A binder for this site on Methyltransferase type 11 from Roseburia faced a mixed chemical problem: the target's helices presented nonpolar side chains among acidic and basic ones, and covering such a surface can deprive polar groups of water. All structures and binding effects described here were computed, and none was tested experimentally.

Target sequence: MTEASRAFAGEHGAMNNWDKIWKKRTAKIENRATVFEMFKELKRADGFDTQDVQGYYEAFFLQWECMAQRIETGCAGTIGSLYEIGCGSGVNLYLFSALKHVAVLGGLDYSKNLIRIAQSVVPEADVGCEEALRVPTELRYDVVLADSVFQYFNDADYGQKVLERMWAKAGKMVVVTEVHDQEKKDEHMAYRRKCVENYDEVYAGLDKTFYTREMFLQFAEEHGGRCEIVQPDNELYWNNRFVFDCYLYKE

Starting design, a 69-residue minibinder: MKELSKEQLELLVEAIKQFLGFLKRSEEEGLSEEEEDKFLDAFAPIMKGIRNGEITSKEEVHENFKERL

In silico complex, binder last:
């Protein structure tokens, strides 16, 4: 160590160039680690702090990376703008800003407290507190995303109306992820009742809305688009067995 | 988005933790709308101060929350 340190210092000129390269690589690695810490805190703000499964946040982060790559590919390699329905604390907006460098971001959520977080974490984004059906469609975004929110709409008809608004607002893609699959509803409900003691009492009045894959396939056909149904592949997230992701492409 | 240093990002995370801790306490204790609004209104200036380099330590984050409440 001591002799190697002196020898290293003696070759100062060449080492300065290597120092710059290593410093850049180290800073990039640390930036991803710090982005991951913010991601975890924003997921906790969105209500995911009650699932104590080791590796859970890592698996969710990888799931986000897979989604982001599909979106980037669907935008021919560059995402110019992205709007999120139900953005919560802004976790997806933050990641698209920090890791995909999307310059034009927007979103809405019904929670005032979550929107205050989103506004502070992604101050460049146009975020507001509003219900999904009132999203303005005059300003188009390349991508309009709804991630794990369709289950909270009153019924599938309401979901369809939100999908119409999203389509009107989108320039290239509509993405709806973590859609609760009607074809797996009985299996999904049986699983929840097995895993949560007194499930029906604990979740009284908190029923989730289920959707058919056909609803999205028909939507795409009726609007002259293409629909890709994808099974999420994050095995550690128990819900993934009972949901699907939908990628709708314009033209 | 302007690049933030590692230190700035860590301070933003700390501020979010304080904010979430307050929201939990407010729900548990039933704080008034006025008290809640004062705290909610403190959050954005503190986050901006971190981004601007005006708040540079966890101690300053905590003190700024106390000063604005």
């Amino acid at each position: 160590m001591t002799e190697a340190s002196r020898a290293f210092a003696g070759e100062h000129g060449a080492m300065n160039n290597w120092d710059k390269i290593w410093k850049k690589r180290t800073a990039k690695i640390e930036n991803r680690a710090t982005v991951f810490e913010m991601f975890k805190e924003l997921k906790r703000a969105d209500g995911f702090d009650t699932q104590d499964v080791q590796g859970y946040y890592e698996a969710f982060f990888l799931q986000w990376e897979c989604m982001a790559q599909r979106i980037e590919t669907g935008c021919a390699g560059t995402i110019g703008s992205l709007y999120e329905i139900g953005c919560g604390s802004g976790v997806n907006l933050y990641l698209f800003s920090a890791l995909k460098h999307v310059a034009v971001l927007g979103g809405l959520d019904y929670s005032k407290n979550l929107i205050r977080i989103a506004q502070s974490v992604v101050p460049e984004a146009d975020v507001g507190c509003e219900e999904a059906l009132r999203v303005p469609t005059e300003l188009r975004y390349d991508v309009v995303l709804a991630d794990s929110v369709f289950q909270y709409f009153n019924d599938a008809d309401y979901g369809q109306k939100v999908l119409e608004r999203m389509w009107a607002k989108a320039g290239k893609m509509v993405v709806v992820t973590e859609v609760h699959d009607q074809e797996k509803k009985d299996e999904h409900m049986a699983y929840r009742r097995k895993c949560v003691e007194n499930y029906d009492e604990v979740y009284a009045g908190l029923d989730k809305t289920f959707y058919t894959r056909e609803m999205f396939l028909q939507f795409a056909e009726e609007h002259g688009g293409r629909c890709e149904i994808v099974q999420p592949d994050n095995e550690l997230y128990w819900n993934n067995r009972f949901v699907f992701d939908c990628y709708l492409y314009k033209e | 988005m302007k690049e933030l240093s590692k230190e700035q990002l860590e301070l933003l995370v700390e501020a979010i933790k304080q904010f979430l801790g307050f929201l939990k306490r407010s729900e548990e204790e039933g704080l008034s709308e006025e008290e809640e609004d004062k705290f909610l209104d403190a959050f954005a200036p503190i986050m901006k101060g971190i981004r601007n380099g005006e708040i540079t330590s966890k101690e300053e984050v905590h003190e700024n929350f106390k000063e604005r409440l």

The binder met the target mainly through its first two helices. Each variant was made from the running best and compared with it, and only improvements were carried forward.

Round 1 tested F43G, removing a ring in the binder's second helix that lay against target Arg116, Ile117 and Ser120. The predicted grip loosened. No reliable bound arrangement emerged, but glycine probably cost both packing surface and helix stability.

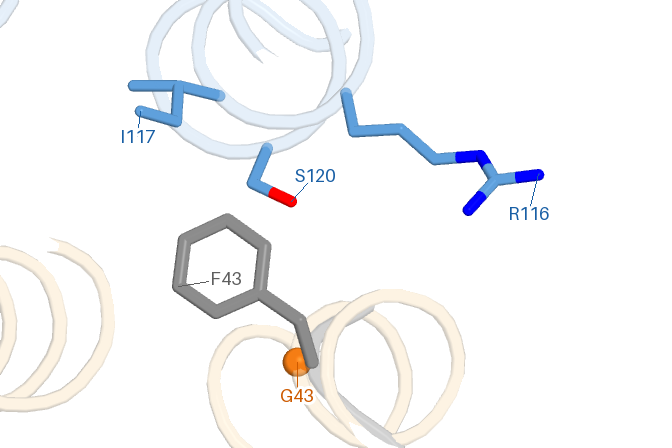
F43G is shown with the old side chain in gray, the new residue in orange, and target Arg116, Ile117 and Ser120 in blue. Each close-up shows one of several predicted models, with close polar atoms joined by dashes; a bond that most other predictions lack is treated as absent in the text.

In round 2, R51H replaced a binder arginine that hydrogen-bonded to the backbone of target Ser120 and Val121 and rested on Pro123. The mutation was predicted to weaken binding greatly. The variant could not be placed with confidence; histidine was plausibly too short to reach that backbone.

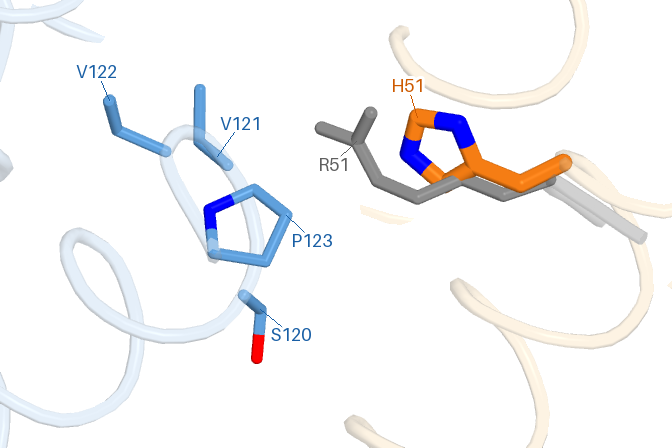
R51H is shown beside target Ser120, Val121, Val122 and Pro123.

Round 3 exchanged the same backbone-bonding arginine for lysine, R51K. The result was a large loss of predicted affinity. Again the geometry was uncertain, but positive charge alone seemed insufficient, suggesting a need for arginine's broad array of hydrogen-bond donors.

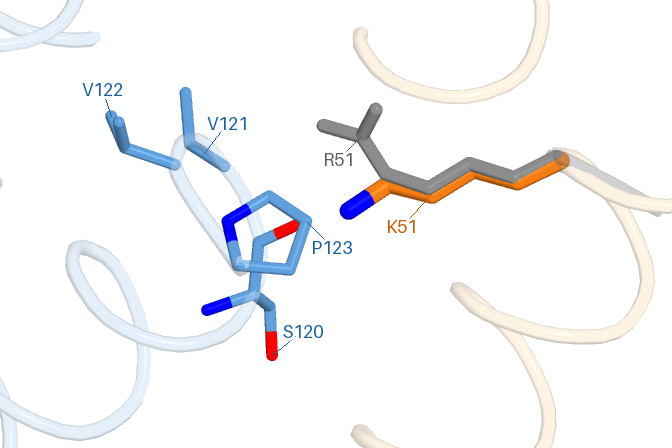
R51K is overlaid on the earlier design's pose, near target Ser120, Val121 and Pro123.

Round 4 combined V13A, L23F and D41E. Binder Val13 had touched target Met38 and Glu41, Leu23 had touched target Asn113, and Asp41 had formed a salt bridge with target Arg116. For predicted binding, the combination was strongly detrimental. Without a dependable model, lost packing, added bulk and a displaced charge all remained possible causes.

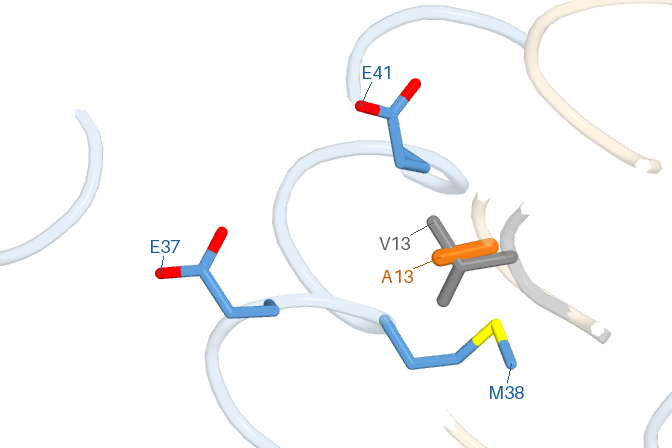
V13A is shown with target Glu37, Met38 and Glu41.

Round 5 introduced A44H where the binder's alanine only grazed target Ser120. The modeled grip slackened. The histidine's contacts were unresolved, though there may have been too little room for a ring.

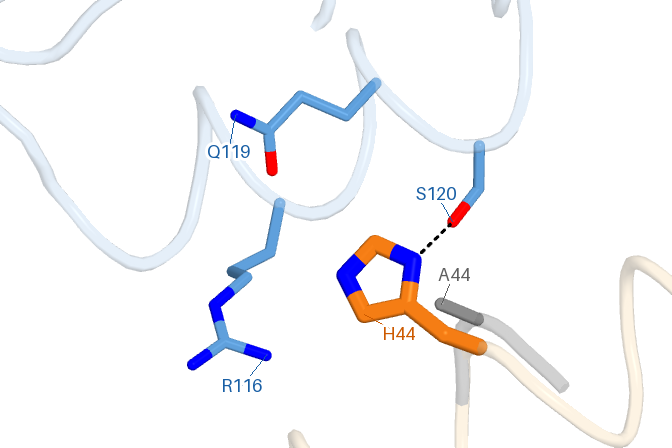
A44H is shown near target Arg116, Gln119 and Ser120.

In round 6, F19K replaced a ring in the binder's first helix that rested on target Ile117. This sharply weakened predicted binding. No trustworthy complex resulted; a charged amine would presumably be a poor partner for isoleucine's hydrocarbon surface.

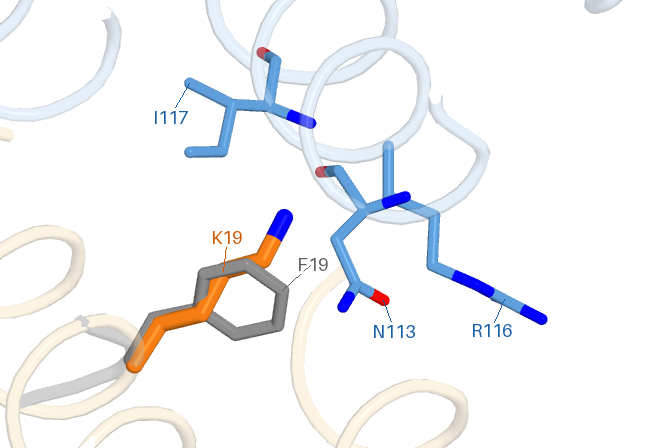
F19K is overlaid on the earlier design's pose, beside target Asn113, Arg116 and Ile117.

Round 7 tested L20H at a binder leucine lying against target Ala45. The variant lost predicted affinity. Its placement was uncertain, but the polar ring may have suited that methyl group less well than an aliphatic chain did.

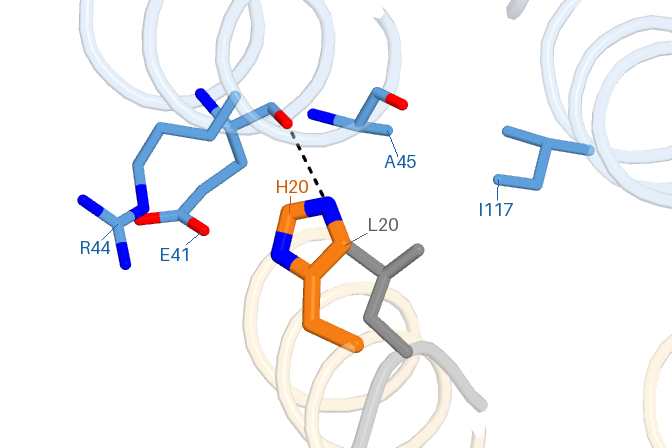
L20H is shown with target Glu41, Arg44, Ala45 and Ile117.

Round 8 made L40Y in the binder's second helix, where leucine leaned on target Arg116. As far as predicted binding went, the mutation was highly beneficial, and the variant became the running best. Tyrosine touched target Asn113 as well as Arg116, probably offering a broader packing face. Elsewhere, binder Asp37 gained a salt bridge to target Arg116, while binder Leu9 and Val13 reached target Asn31 and Glu37, respectively.

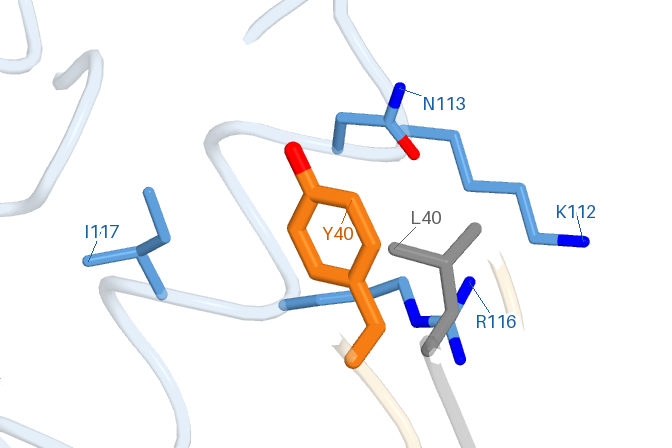
L40Y is shown with target Lys112, Asn113, Arg116 and Ile117.

In round 9, I16L altered a binder residue in the first helix that sat against target Met38 and Glu41. The predicted grip tightened, and the mutation was kept. Leucine contacted target Glu41 and Leu42. Since the two side chains are isomers, the gain may have come from shape or from leucine's greater preference for helices.

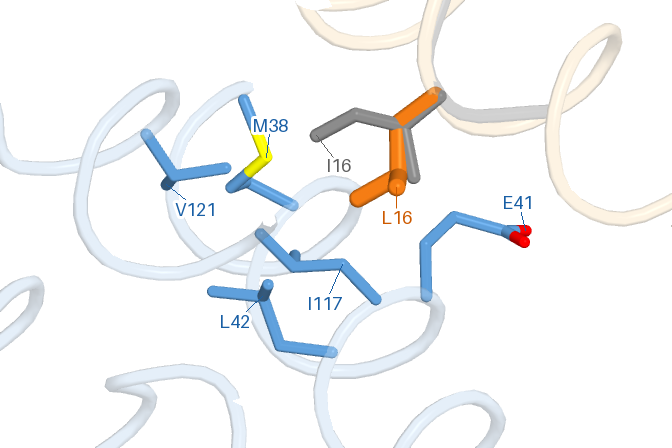
I16L is shown among target Met38, Glu41, Leu42, Ile117 and Val121.

Round 10 combined Y40Q, D41Y and R51L. Binder Tyr40 by then lay across target Asn113, Arg116 and Ile117, Asp41 paired with target Arg116, and Arg51 bonded to the target backbone. Together the mutations were predicted to weaken binding severely. No credible arrangement was found, and any of the three sacrificed interactions could have contributed.

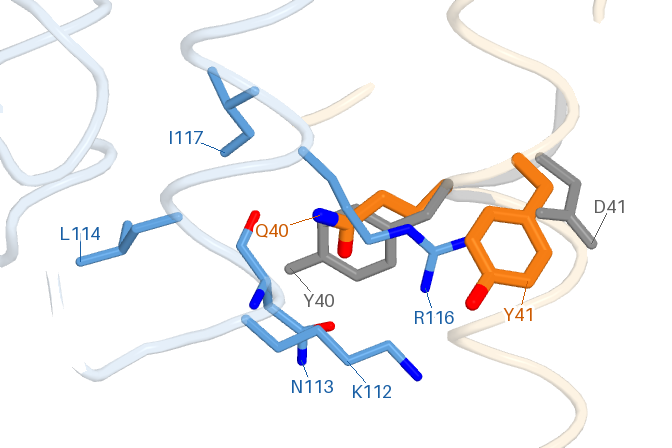
Y40Q and D41Y are overlaid on the earlier design's pose, near target Asn113, Arg116 and Ile117.

Round 11 tested Y40F, removing only the hydroxyl from the binder ring that covered target Asn113, Arg116 and Ile117. Predicted affinity was about level, and tyrosine stayed. Phenylalanine touched the same residues, implying that the ring mattered more than its hydroxyl.

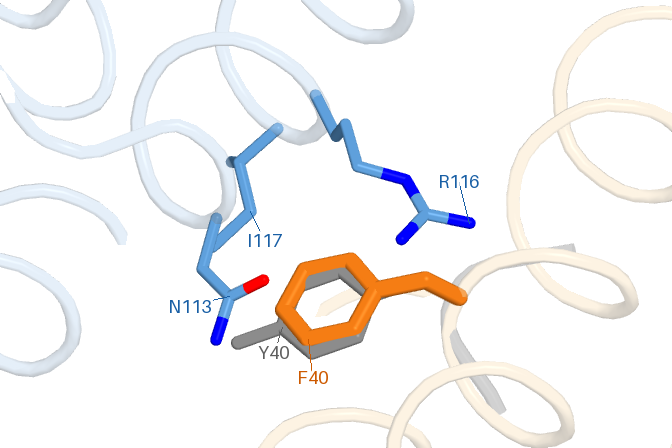
Y40F is shown against target Asn113, Arg116 and Ile117.

Round 12 brought together L9Q, L20V and E67K. Binder Leu9 had touched target Asn31, Leu20 had touched target Glu41 and Ala45, and Glu67, in the binder's third helix, had no lasting target contact. For predicted binding the set was beneficial, and all three entered the running best. Gln9 only brushed target Thr34, Val20 met target Glu41 and Arg44, and Lys67 remained without a steady partner. Binder Leu16 also gained target Met38, and binder Lys24 lay against target Arg44 and hydrogen-bonded to its backbone. The first helix may have settled more favorably, but no single mutation could be credited.

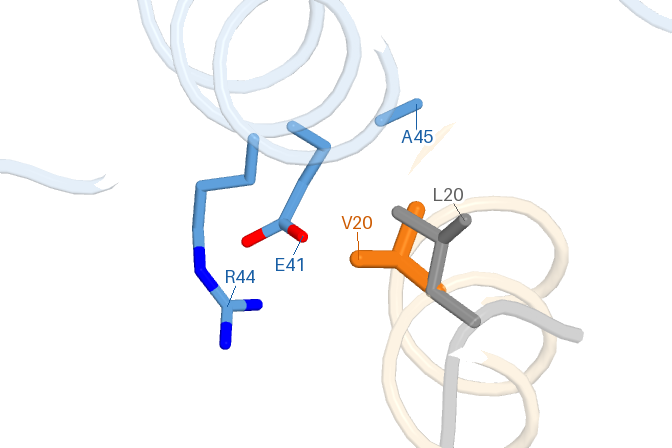
L20V is shown with target Glu41, Arg44 and Ala45.

Round 13 combined E10A, L16A and D37Q. Binder Glu10 had skimmed target Thr34, Leu16 had contacted target Met38, Glu41 and Leu42, and Asp37 had paired with target Arg116. A large loss of predicted affinity followed. Ala10 still skimmed Thr34, but Ala16 no longer reached Leu42, and Gln37 traded the salt bridge for hydrogen bonds to target Asn113 and Arg116. Binder Lys24 also lost its packing against target Arg44. Reduced burial and lost charge pairing were both plausible causes.

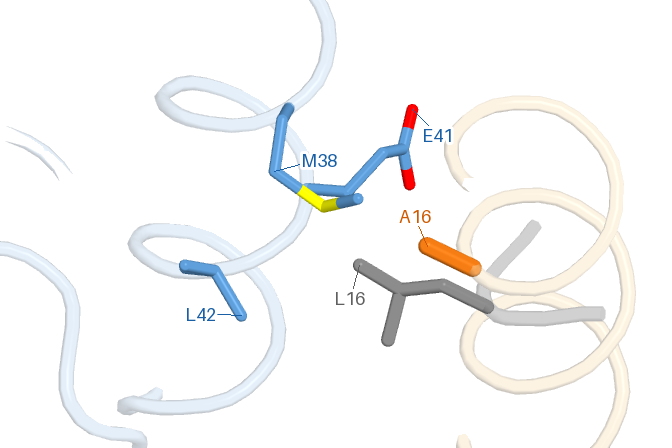
L16A is shown with target Met38, Glu41 and Leu42.

In round 14, D37L alone replaced that binder aspartate opposite target Arg116. Where predicted binding was concerned, it was strongly detrimental. Leucine made only glancing contact with target Asn113 and Arg116. The missing salt bridge was the likely cause, and a new contact between binder Met1 and target Glu124 evidently did not compensate.

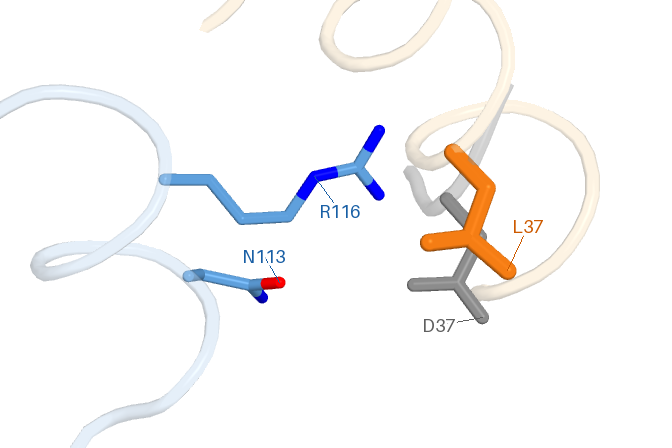
D37L is shown beside target Asn113 and Arg116.

Round 15 tested L23A at a binder leucine that by then just brushed target Ile117. The computed grip loosened. Alanine made no persistent contact, while binder Asp37 gained a salt bridge to target Lys112. These contacts did not readily explain the loss.

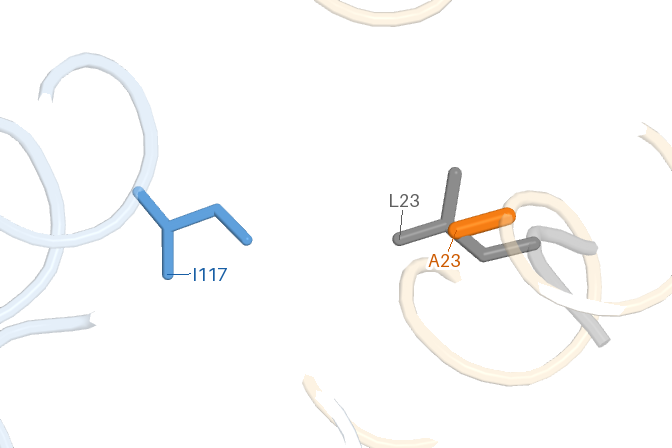
L23A is shown near target Ile117.

Round 16 combined Q9Y, K17N and F43H. Binder Gln9 had grazed target Thr34, Lys17 had formed a salt bridge with target Glu37 and leaned on target Glu41, and Phe43 had covered target Ile117, Ser120 and Val121. The set greatly weakened predicted binding. No reliable complex emerged. A cost from replacing Phe43 would agree with round 1, although the other mutations could also have mattered.

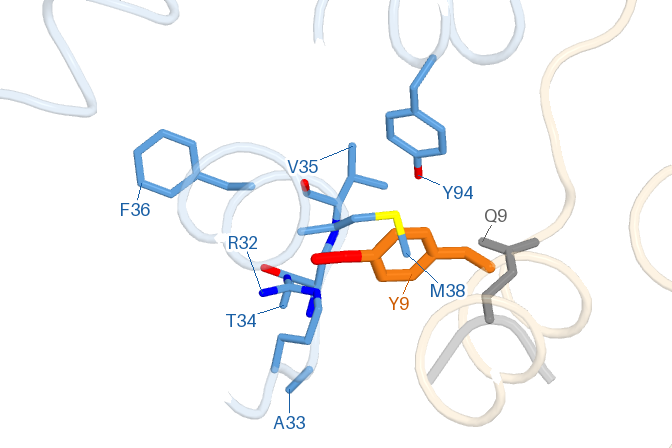
Q9Y is shown near target Arg32, Thr34, Phe36, Met38 and Tyr94.

In round 17, K17H replaced the binder lysine that engaged target Glu37 and Glu41. The predicted grip neither tightened nor loosened appreciably, so lysine stayed. Histidine gave up the salt bridge but touched and hydrogen-bonded to target Glu41, perhaps an even exchange.

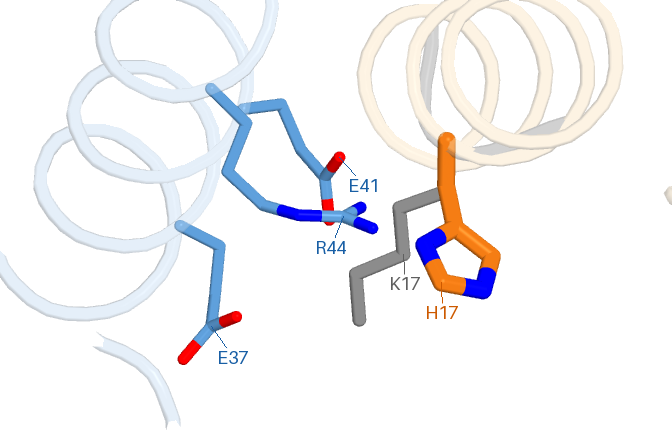
K17H is shown with target Glu37, Glu41 and Arg44.

The best design overall was the round 12 variant, carrying L9Q, I16L, L20V, L40Y and E67K. Its interface was modeled with confidence, and its predicted binding was far better than that of the start.

Final sequence: MKELSKEQQELLVEALKQFVGFLKRSEEEGLSEEEEDKFYDAFAPIMKGIRNGEITSKEEVHENFKKRL

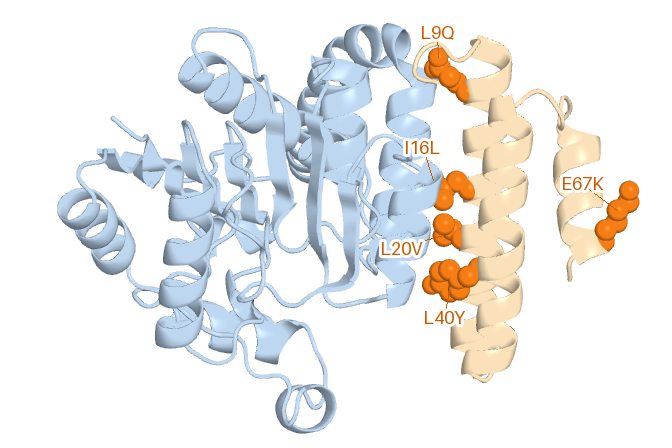
The final complex is shown with the target in pale blue, the binder in pale orange, and side chains that differ from the start as orange spheres.

On the binder's second helix, the predictions favored an aromatic ring at position 40, either tyrosine or phenylalanine, flanked by Asp37 and Asp41 pairing with target Arg116; of these acids, only Asp37 was tested alone. They also favored binder Phe19 and Phe43 against target Ile117, and Arg51 against the backbone of target Ser120 and Val121, where the unvaried binder Met47 added packing. Along the first helix, the preferred pattern was leucine at 16 and 23 and an aliphatic side chain at 20, with Val13 and Lys24 supplying further contacts and position 17 accepting lysine or histidine. The predictions disfavored lysine at 19, histidine at 20 or 44, loss of the acid at 37 or the ring at 43, and every replacement tried for Arg51, even one that kept its charge.